User: The target is the phage gp6-like head-tail connector protein from Vibrio.

Target sequence: MLDLVKVKNQCSIDDDITEHDQQLTLYLSAAKRAVENYLNRPVYWTQEEVPQDPELVPENAFVAREDTELAVLLLIGHWFAHREAVTENSVKTLPLGVSFLLDFDRDINL

Starting binder: SSSEDKQEFAANLILNLISRERRGEASEEMRRLRREIVSLILENGGEVSDEVMEEIMKKLEKFIEEEKEKRKQ

Folding the sequences together gives this model.
Amino acid sequence: MLDLVKVKNQCSIDDDITEHDQQLTLYLSAAKRAVENYLNRPVYWTQEEVPQDPELVPENAFVAREDTELAVLLLIGHWFAHREAVTENSVKTLPLGVSFLLDFDRDINL
Amino acid sequence: SSSEDKQEFAANLILNLISRERRGEASEEMRRLRREIVSLILENGGEVSDEVMEEIMKKLEKFIEEEKEKRKQ
Repeated sequence: MLDLVKVKNQCSIDDDITEHDQQLTLYLSAAKRAVENYLNRPVYWTQEEVPQDPELVPENAFVAREDTELAVLLLIGHWFAHREAVTENSVKTLPLGVSFLLDFDRDINL
Repeated sequence: SSSEDKQEFAANLILNLISRERRGEASEEMRRLRREIVSLILENGGEVSDEVMEEIMKKLEKFIEEEKEKRKQ
């Protein structure tokens, strides 16, 4: 489960240092939203959030896993290190360098 | 500073691999790649050091080369 303890650990901040708590809480909320936008699906961040009636669960529902939570923590660590303004557009596309390395559409079709 | 850029790289890579999997566009090898990258980072305490990044790049290069070879067959 994502919580402020995990976020502070990602940013190398001791648990008893509360100076950044409000900022990190905003980053956590923004990172969750950025991931939801990237995956283009509602994300249930805990199992308790999933409706018990399976008919109420969207067809392409996504329940956050350990990899999803890691991605959130990595984004927060990046933002905190740069102390940048958080935007929903931060995770819209792979960086150009990664797209070049993967280049599935270009290299694979040669 | 370059450490912070590595976190962004890793996050975007993981999310891309998750997204491909959800769209039904991920081979078993691609799903394995995602799991290996995530495990590598978690085994290092969530940190993407220069050494971790080098290993990520090696895994990516290996995966890409294997995909190219499969398409030539």

Advisor: All structures and outcomes here come from computed predictions, not from binding measurements.

User: The first mutant carries L15F and R34A. What do the original residues touch?

Advisor: Binder Leu15 packs against target Val35, Tyr38 and Ala71, while Arg34 forms a salt bridge with target Asp67, close to Arg65. The mutant is predicted to bind far worse, with no reliable placement on the target. The ring may crowd its site, or the lost bridge may matter.

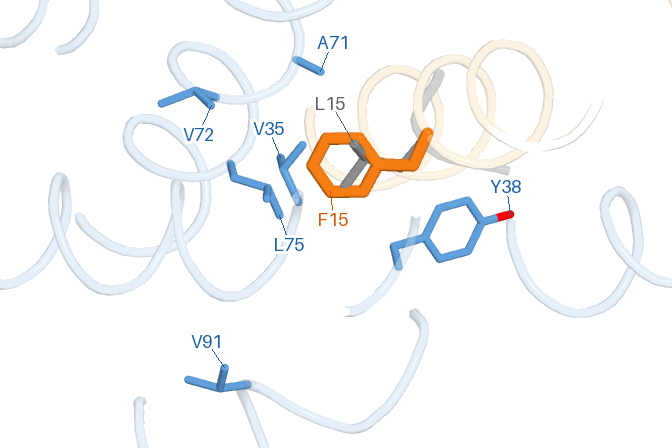
L15F beside target Val35, Tyr38 and Ala71, with the old side chain gray, the new one orange and target residues blue. These views use one predicted model apiece and draw its polar contacts as dashes; a bond that most other predictions lack is treated as absent in the text.

User: What about L13Y and L42Y? Leu13 grazes target Leu94 and Leu102, and Leu42 rests on target Glu66 and Leu70.

Advisor: Predicted binding is far worse, and the binder's position becomes uncertain. Either tyrosine may be too bulky.

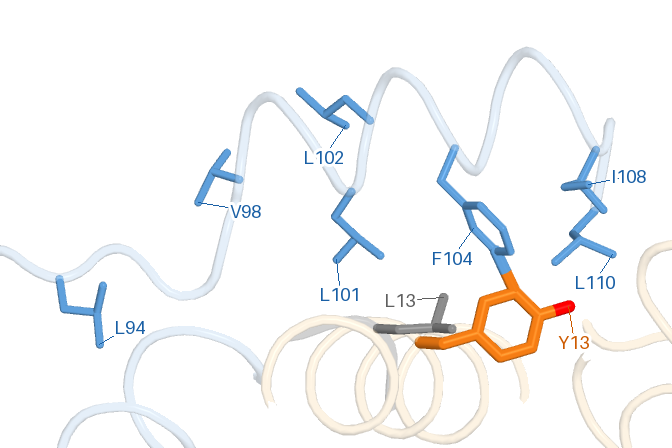
L13Y near target Leu94 and Leu102.

User: And E4F, I18P, I64V and K68T?

Advisor: Glu4 hydrogen-bonds through its backbone to target His78 and touches Ala81 and His82. Ile18 contacts target Leu39, Phe62 and Asp67, Ile64 meets target Leu101, and Lys68 has no steady partner. This mutant is expected to bind far worse, with no convincing complex. Proline, which disrupts helices, is a likely culprit in the binder's first helix.

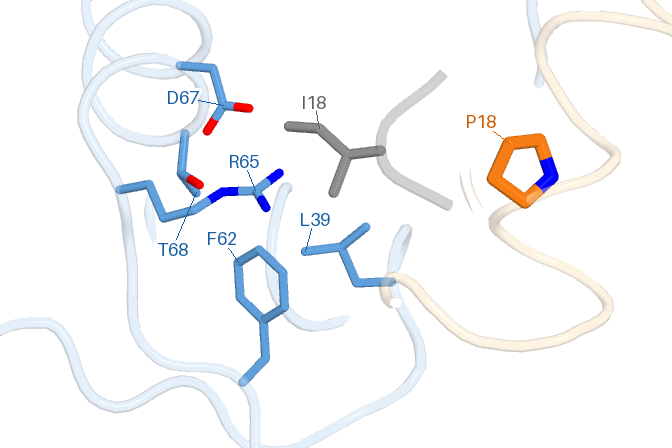
I18P overlaid on the parent pose, near target Leu39, Phe62 and Asp67.

User: Next come L15V, V38W, G46M and R71V.

Advisor: Leu15 sits against target Val35, Tyr38 and Ala71, and Val38 against target Asp67 and Leu70. The backbone of loop residue Gly46 bonds to target Gln10, and Arg71 brushes target Ile108. The prediction is far worse binding, without a dependable pose. Valine may underfill position 15, or tryptophan overfill position 38.

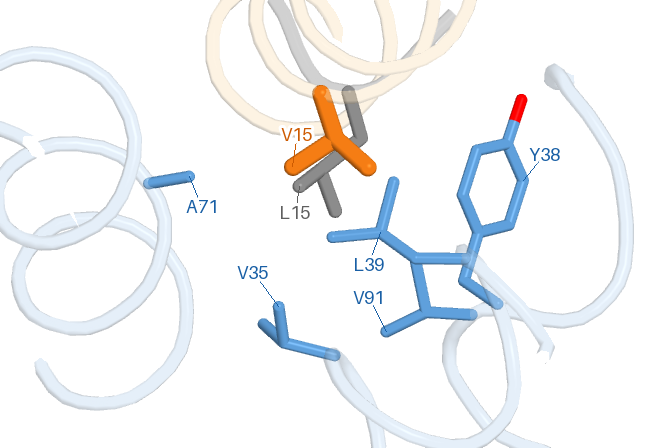
L15V overlaid on the parent pose, near target Val35, Tyr38 and Ala71.

User: How about Q7V, I18V, V48P and F63L?

Advisor: Gln7 hydrogen-bonds to target Gln10 and lies on Leu74 and Gly77. Ile18 meets target Leu39, Phe62 and Asp67, Val48 skims target Leu74, and Phe63 touches target Phe104. Modelled binding is far worse, and no clear arrangement emerges. Valine cannot make glutamine's side-chain hydrogen bond, and the smaller side chains probably sacrifice packing.

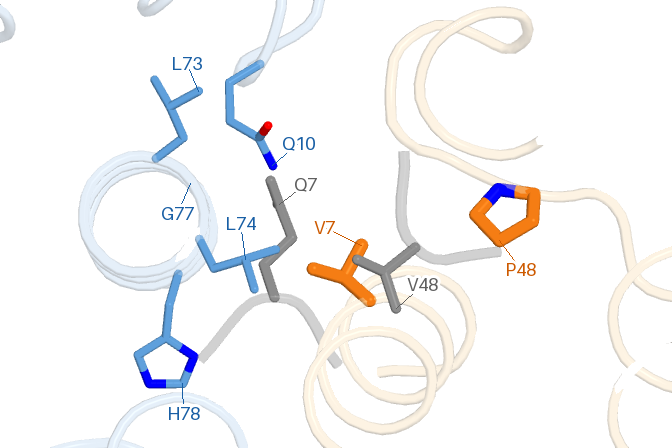
Q7V and V48P near target Gln10, Leu74 and Gly77.

User: What do E4N and F9H do? Glu4 sits by target His78, Ala81 and His82, and Phe9 on target Val98.

Advisor: They are predicted to make binding far worse. The binder shifts, with Asn4 keeping the old contacts and adding a hydrogen bond to target His82, while His9 only grazes target Leu101. Losing the hydrophobic phenylalanine may be the cost.

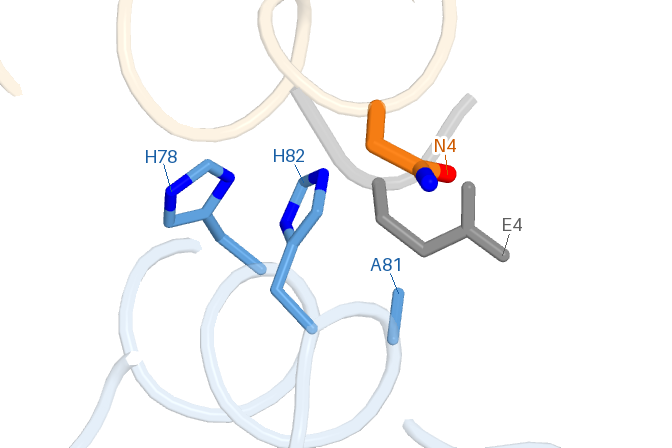
E4N beside target His78, Ala81 and His82.

User: Consider E4Y, Q7V, I41L and K68V.

Advisor: Glu4 borders target His78 and His82, Gln7 bonds to target Gln10, Ile41 packs on target Leu70, and Lys68 lacks a steady contact. Far worse binding is predicted, with no trustworthy placement. Q7V again removes a hydrogen bond, though its effect is not isolated.

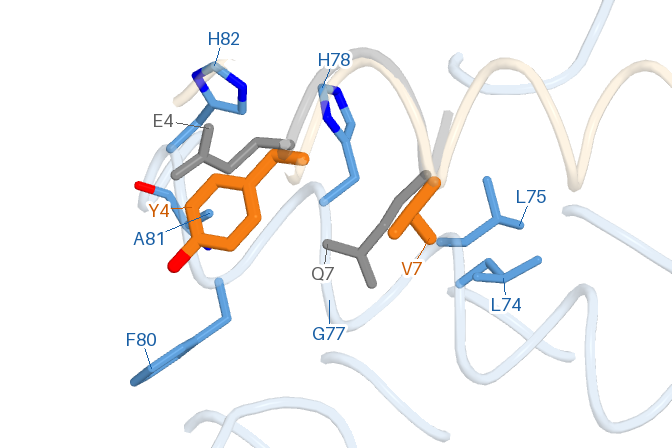
Q7V and E4Y overlaid on the parent pose, near target Leu74, His78 and His82.

User: And D5S with A10Y? Asp5 only brushes target His78 and His82, and Ala10 target Leu74.

Advisor: The pair is computed to bind far worse. Both new residues keep those faint contacts, but the pose shifts and binder Arg20 gains a salt bridge to target Asp105. These contacts do not explain the drop.

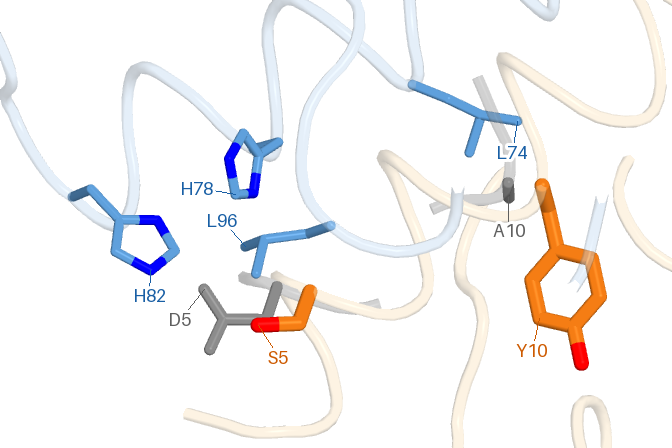
D5S and A10Y near target Leu74, His78 and His82.

User: What about E4S and I64K? Glu4 lies against target His78, Ala81 and His82, and Ile64 against target Leu101.

Advisor: This mutant is predicted to bind better and becomes the parent sequence. Ser4 keeps the backbone bond and adds hydrogen bonds to target His78 and His82, while Lys64 has no steady partner. A short hydroxyl side chain may suit these histidines, although either mutation could be responsible.

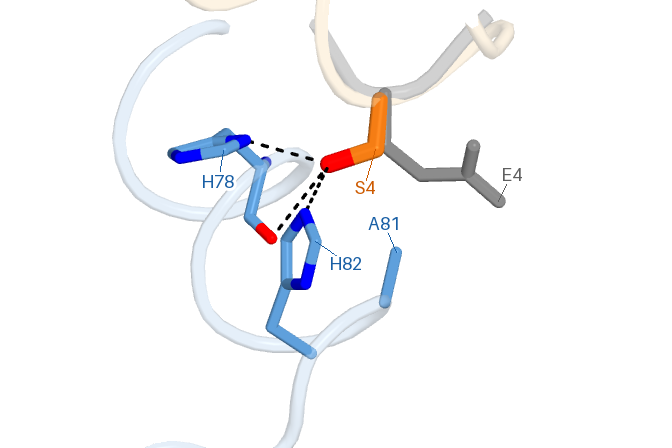
E4S beside target His78, Ala81 and His82.

User: Now A11E and I14S. Ala11 packs against target Ala71, Leu74 and Leu75, and Ile14 against target Asp67 and Leu70.

Advisor: Binding is predicted to be far worse, and the pose is unresolved. Burying a charge among leucines is probably costly, as is trading isoleucine's packing for a small polar group.

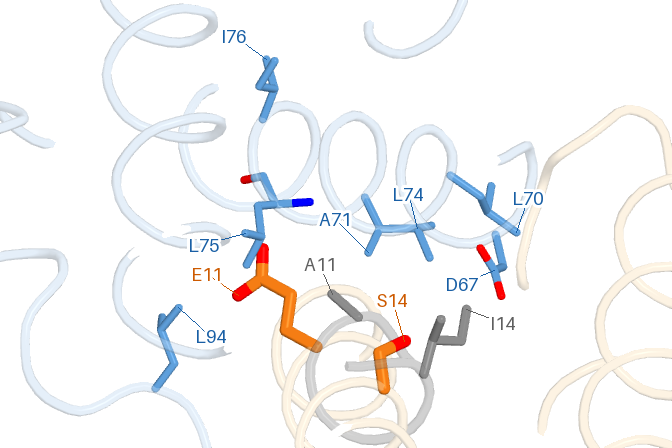
I14S and A11E overlaid on the parent pose, near target Leu70, Ala71 and Leu74.

User: How do A11S, N16Q, I18E and E67G fare?

Advisor: Ala11 occupies that same hydrophobic patch, Asn16 hydrogen-bonds to target Tyr38, Ile18 contacts target Leu39, Phe62 and Asp67, and Glu67 has no steady partner. The model predicts far worse binding and cannot place the binder reliably. Glu18 may be repelled by target Asp67, and glycine may loosen the binder's third helix.

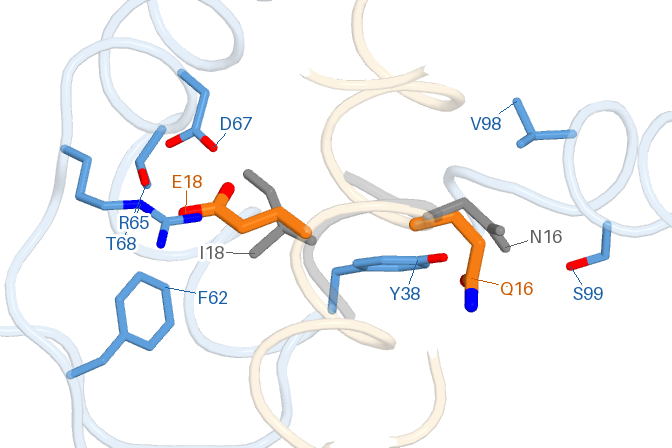
N16Q and I18E overlaid on the parent pose, near target Tyr38, Phe62 and Asp67.

User: And A11G with I18M, replacing the alanine on target Ala71, Leu74 and Leu75 and the isoleucine on target Leu39, Phe62 and Asp67?

Advisor: These are expected to bind far worse. Gly11 hardly reaches the target, and Met18 trades target Phe62 for Thr68. Alanine's methyl group probably provides both packing and helix stability, though methionine may share the blame.

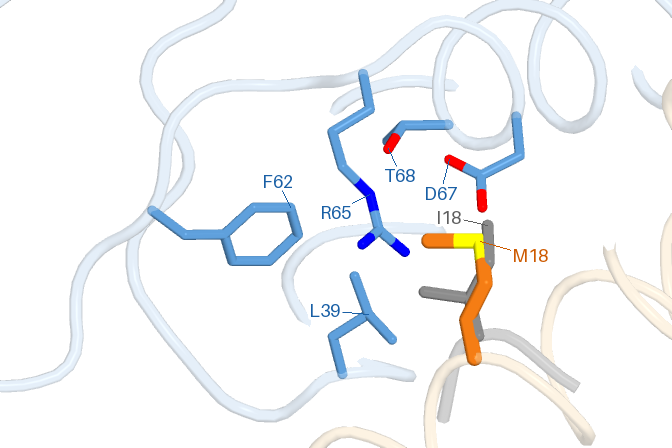
I18M near target Leu39, Phe62, Asp67 and Thr68.

User: Next are S4Q, D5N, A11F and L13I.

Advisor: Ser4 bonds to target His78 and His82, which Asp5 grazes. Ala11 touches target Ala71, Leu74 and Leu75, and Leu13 has no steady contact. Predicted binding is worse. Gln4 retains only its backbone hydrogen bond, Asn5 loses contact, Phe11 gives up target Leu74, and Ile13 reaches target Leu101. Weaker hydrogen bonding or a poorly fitting ring could be the cause.

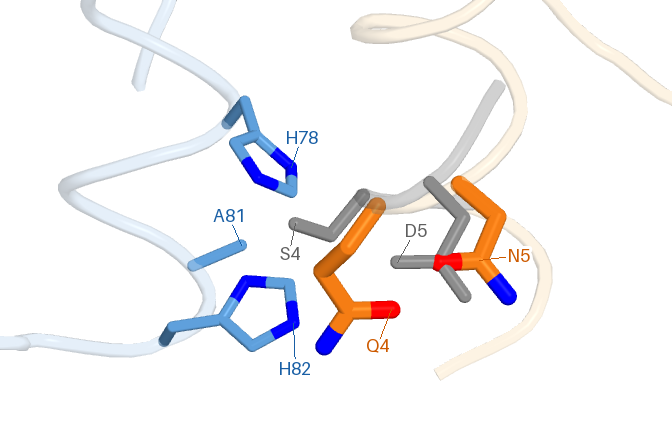
S4Q and D5N beside target His78, Ala81 and His82.

User: What about R34K and R71Y? In the parent sequence, Arg34 pairs with target Asp67 near Arg65, and Arg71 with target Asp105.

Advisor: The prediction is better binding, so both enter the parent sequence. Lys34 preserves the salt bridge, Tyr71 has no steady contact, and binder Ile18 gains target Thr68. The contacts offer no clear reason for the gain.

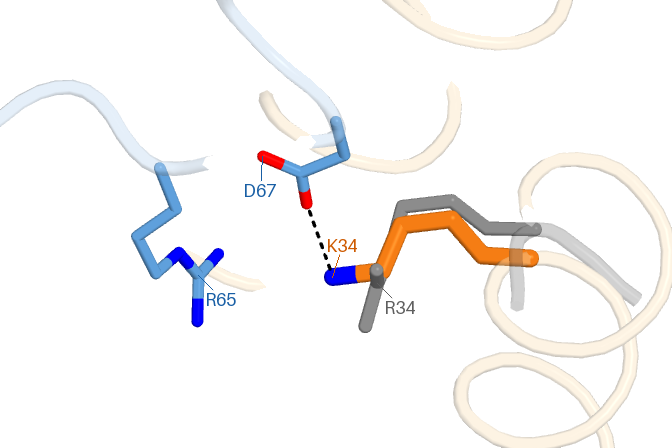
R34K beside target Arg65 and Asp67.

User: And A11L with L42M? Ala11 now rests on target Leu74 and Leu75, and Leu42 on target Glu66 and Leu70.

Advisor: This mutant is modelled to bind worse. Leu11 adds target Ala71, but Met42 loses target Leu70 and binder Ile18 loses target Thr68. Extra bulk at position 11 may disturb the fit, or the lost leucine packing may matter.

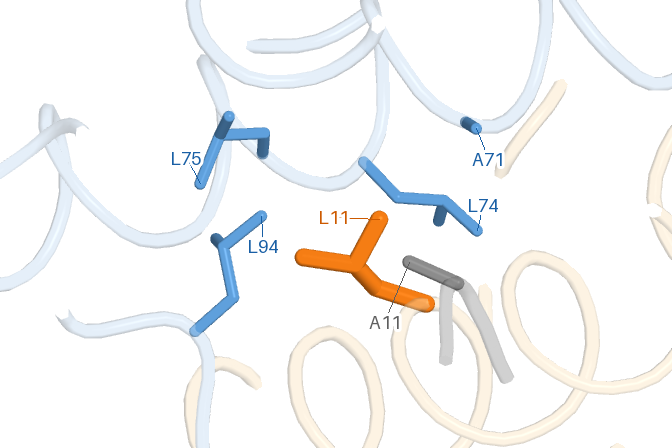
A11L against target Ala71, Leu74 and Leu75.

User: How about A11G and V38K? Ala11 touches target Leu74 and Leu75, and Val38 target Asp67 and Leu70.

Advisor: They are predicted to bind far worse, with no credible complex. Glycine again removes the methyl group, and lysine may pack poorly on target Leu70 despite the nearby acid.

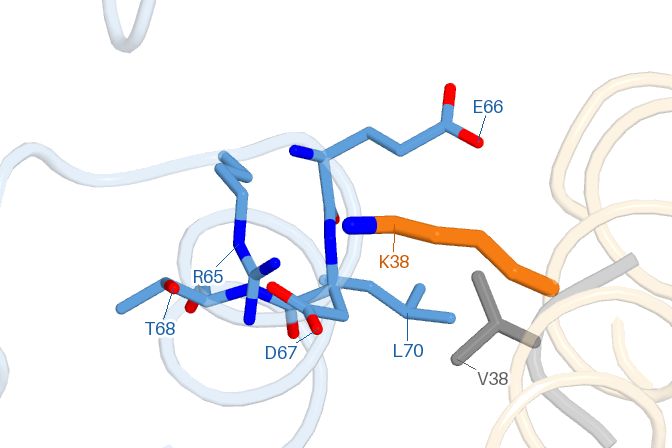
V38K overlaid on the parent pose, near target Asp67 and Leu70.

User: Consider N12M, R22L, F63M and K68R.

Advisor: Asn12 touches target Leu101. Arg22 lies on target Phe62 and bonds to the backbone of Ala61, but sits near the like-charged target Arg41. Phe63 contacts target Ile108, and Lys68 has no steady partner. Better binding is predicted, making this the parent sequence. Met12 spans target Tyr38 and Leu101, Leu22 packs on target Leu39, Arg41 and Phe62, Met63 keeps its contact, and Arg68 stays free. Added hydrophobic packing and less repulsion plausibly outweigh hydrogen bonds lost at positions 4 and 22.

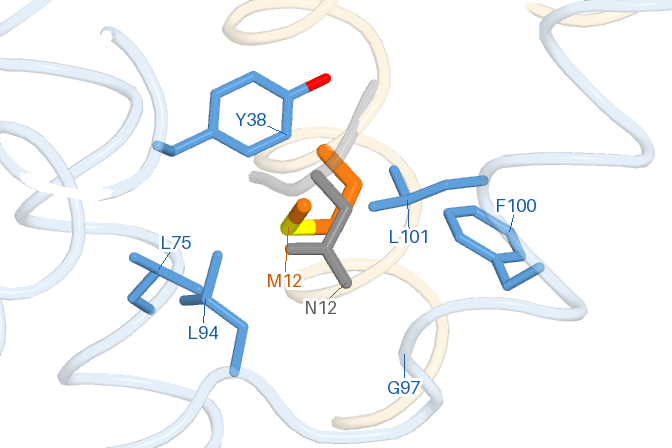
N12M near target Tyr38 and Leu101.

User: And D5S, A11G, M30E and I41F?

Advisor: Asp5 skims the target's histidines 78 and 82, Ala11 packs on target Ala71, Leu74 and Leu75, Met30 on target Ile108, and Ile41 on target Leu70. Computed binding is far worse. The binder shifts, Ser5 and Gly11 make only faint contact, and Glu30 loses its partner, although Phe41 adds target Leu74. Lost packing at positions 11 and 30 may be responsible.

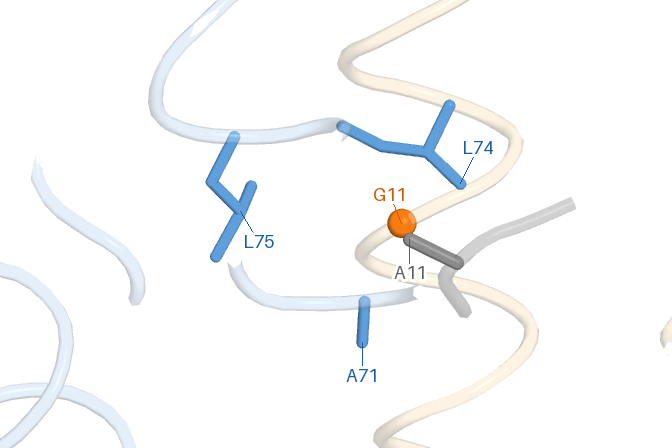
A11G beside target Ala71, Leu74 and Leu75.

User: Which design is best overall, and what does this target want?

Advisor: The best carries E4S, N12M, R22L, R34K, F63M, I64K, K68R and R71Y. It is predicted to bind far better than the start, with a confidently modelled interface.

Final binder: SSSSDKQEFAAMLILNLISRELRGEASEEMRRLKREIVSLILENGGEVSDEVMEEIMKKLEKMKEEEREKYKQ

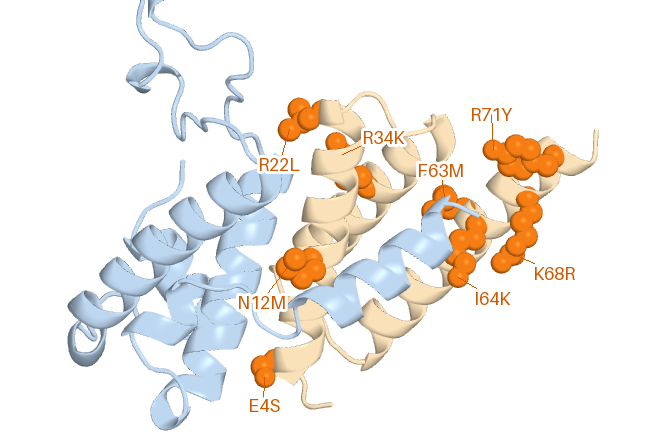
The final complex, with the target pale blue, the binder pale orange and side chains that differ from the start as orange spheres.

Since mutations always come in groups, each position's role is inferred. The predictions favor a hydrophobic face on the binder's first helix: Ala11 against target Ala71, Leu74 and Leu75, Ile14 against Leu70, Leu15 against Val35 and Tyr38, and Ile18 against Leu39 and Phe62. Binder Phe9, Met12 and Leu22 extend this face, while Val38, Ile41 and Leu42 on the second helix cover target Leu70. Methionines at binder positions 30 and 63 meet target Ile108.

Around this core, the predictions favor polar partners: Ser4 for target His78 and His82, and Gln7 and the Gly46 backbone for target Gln10. In the final model, binder Arg20, Glu21, Lys34 and Lys64 form salt bridges with target Asp105, Arg65, Asp67 and Asp107, respectively.

The predictions disfavor proline or glycine in the first helix, charges on the hydrophobic face, and large aromatics replacing its aliphatic residues. Every mutant that replaces Ala11, Leu15 or Ile18 is predicted to bind worse.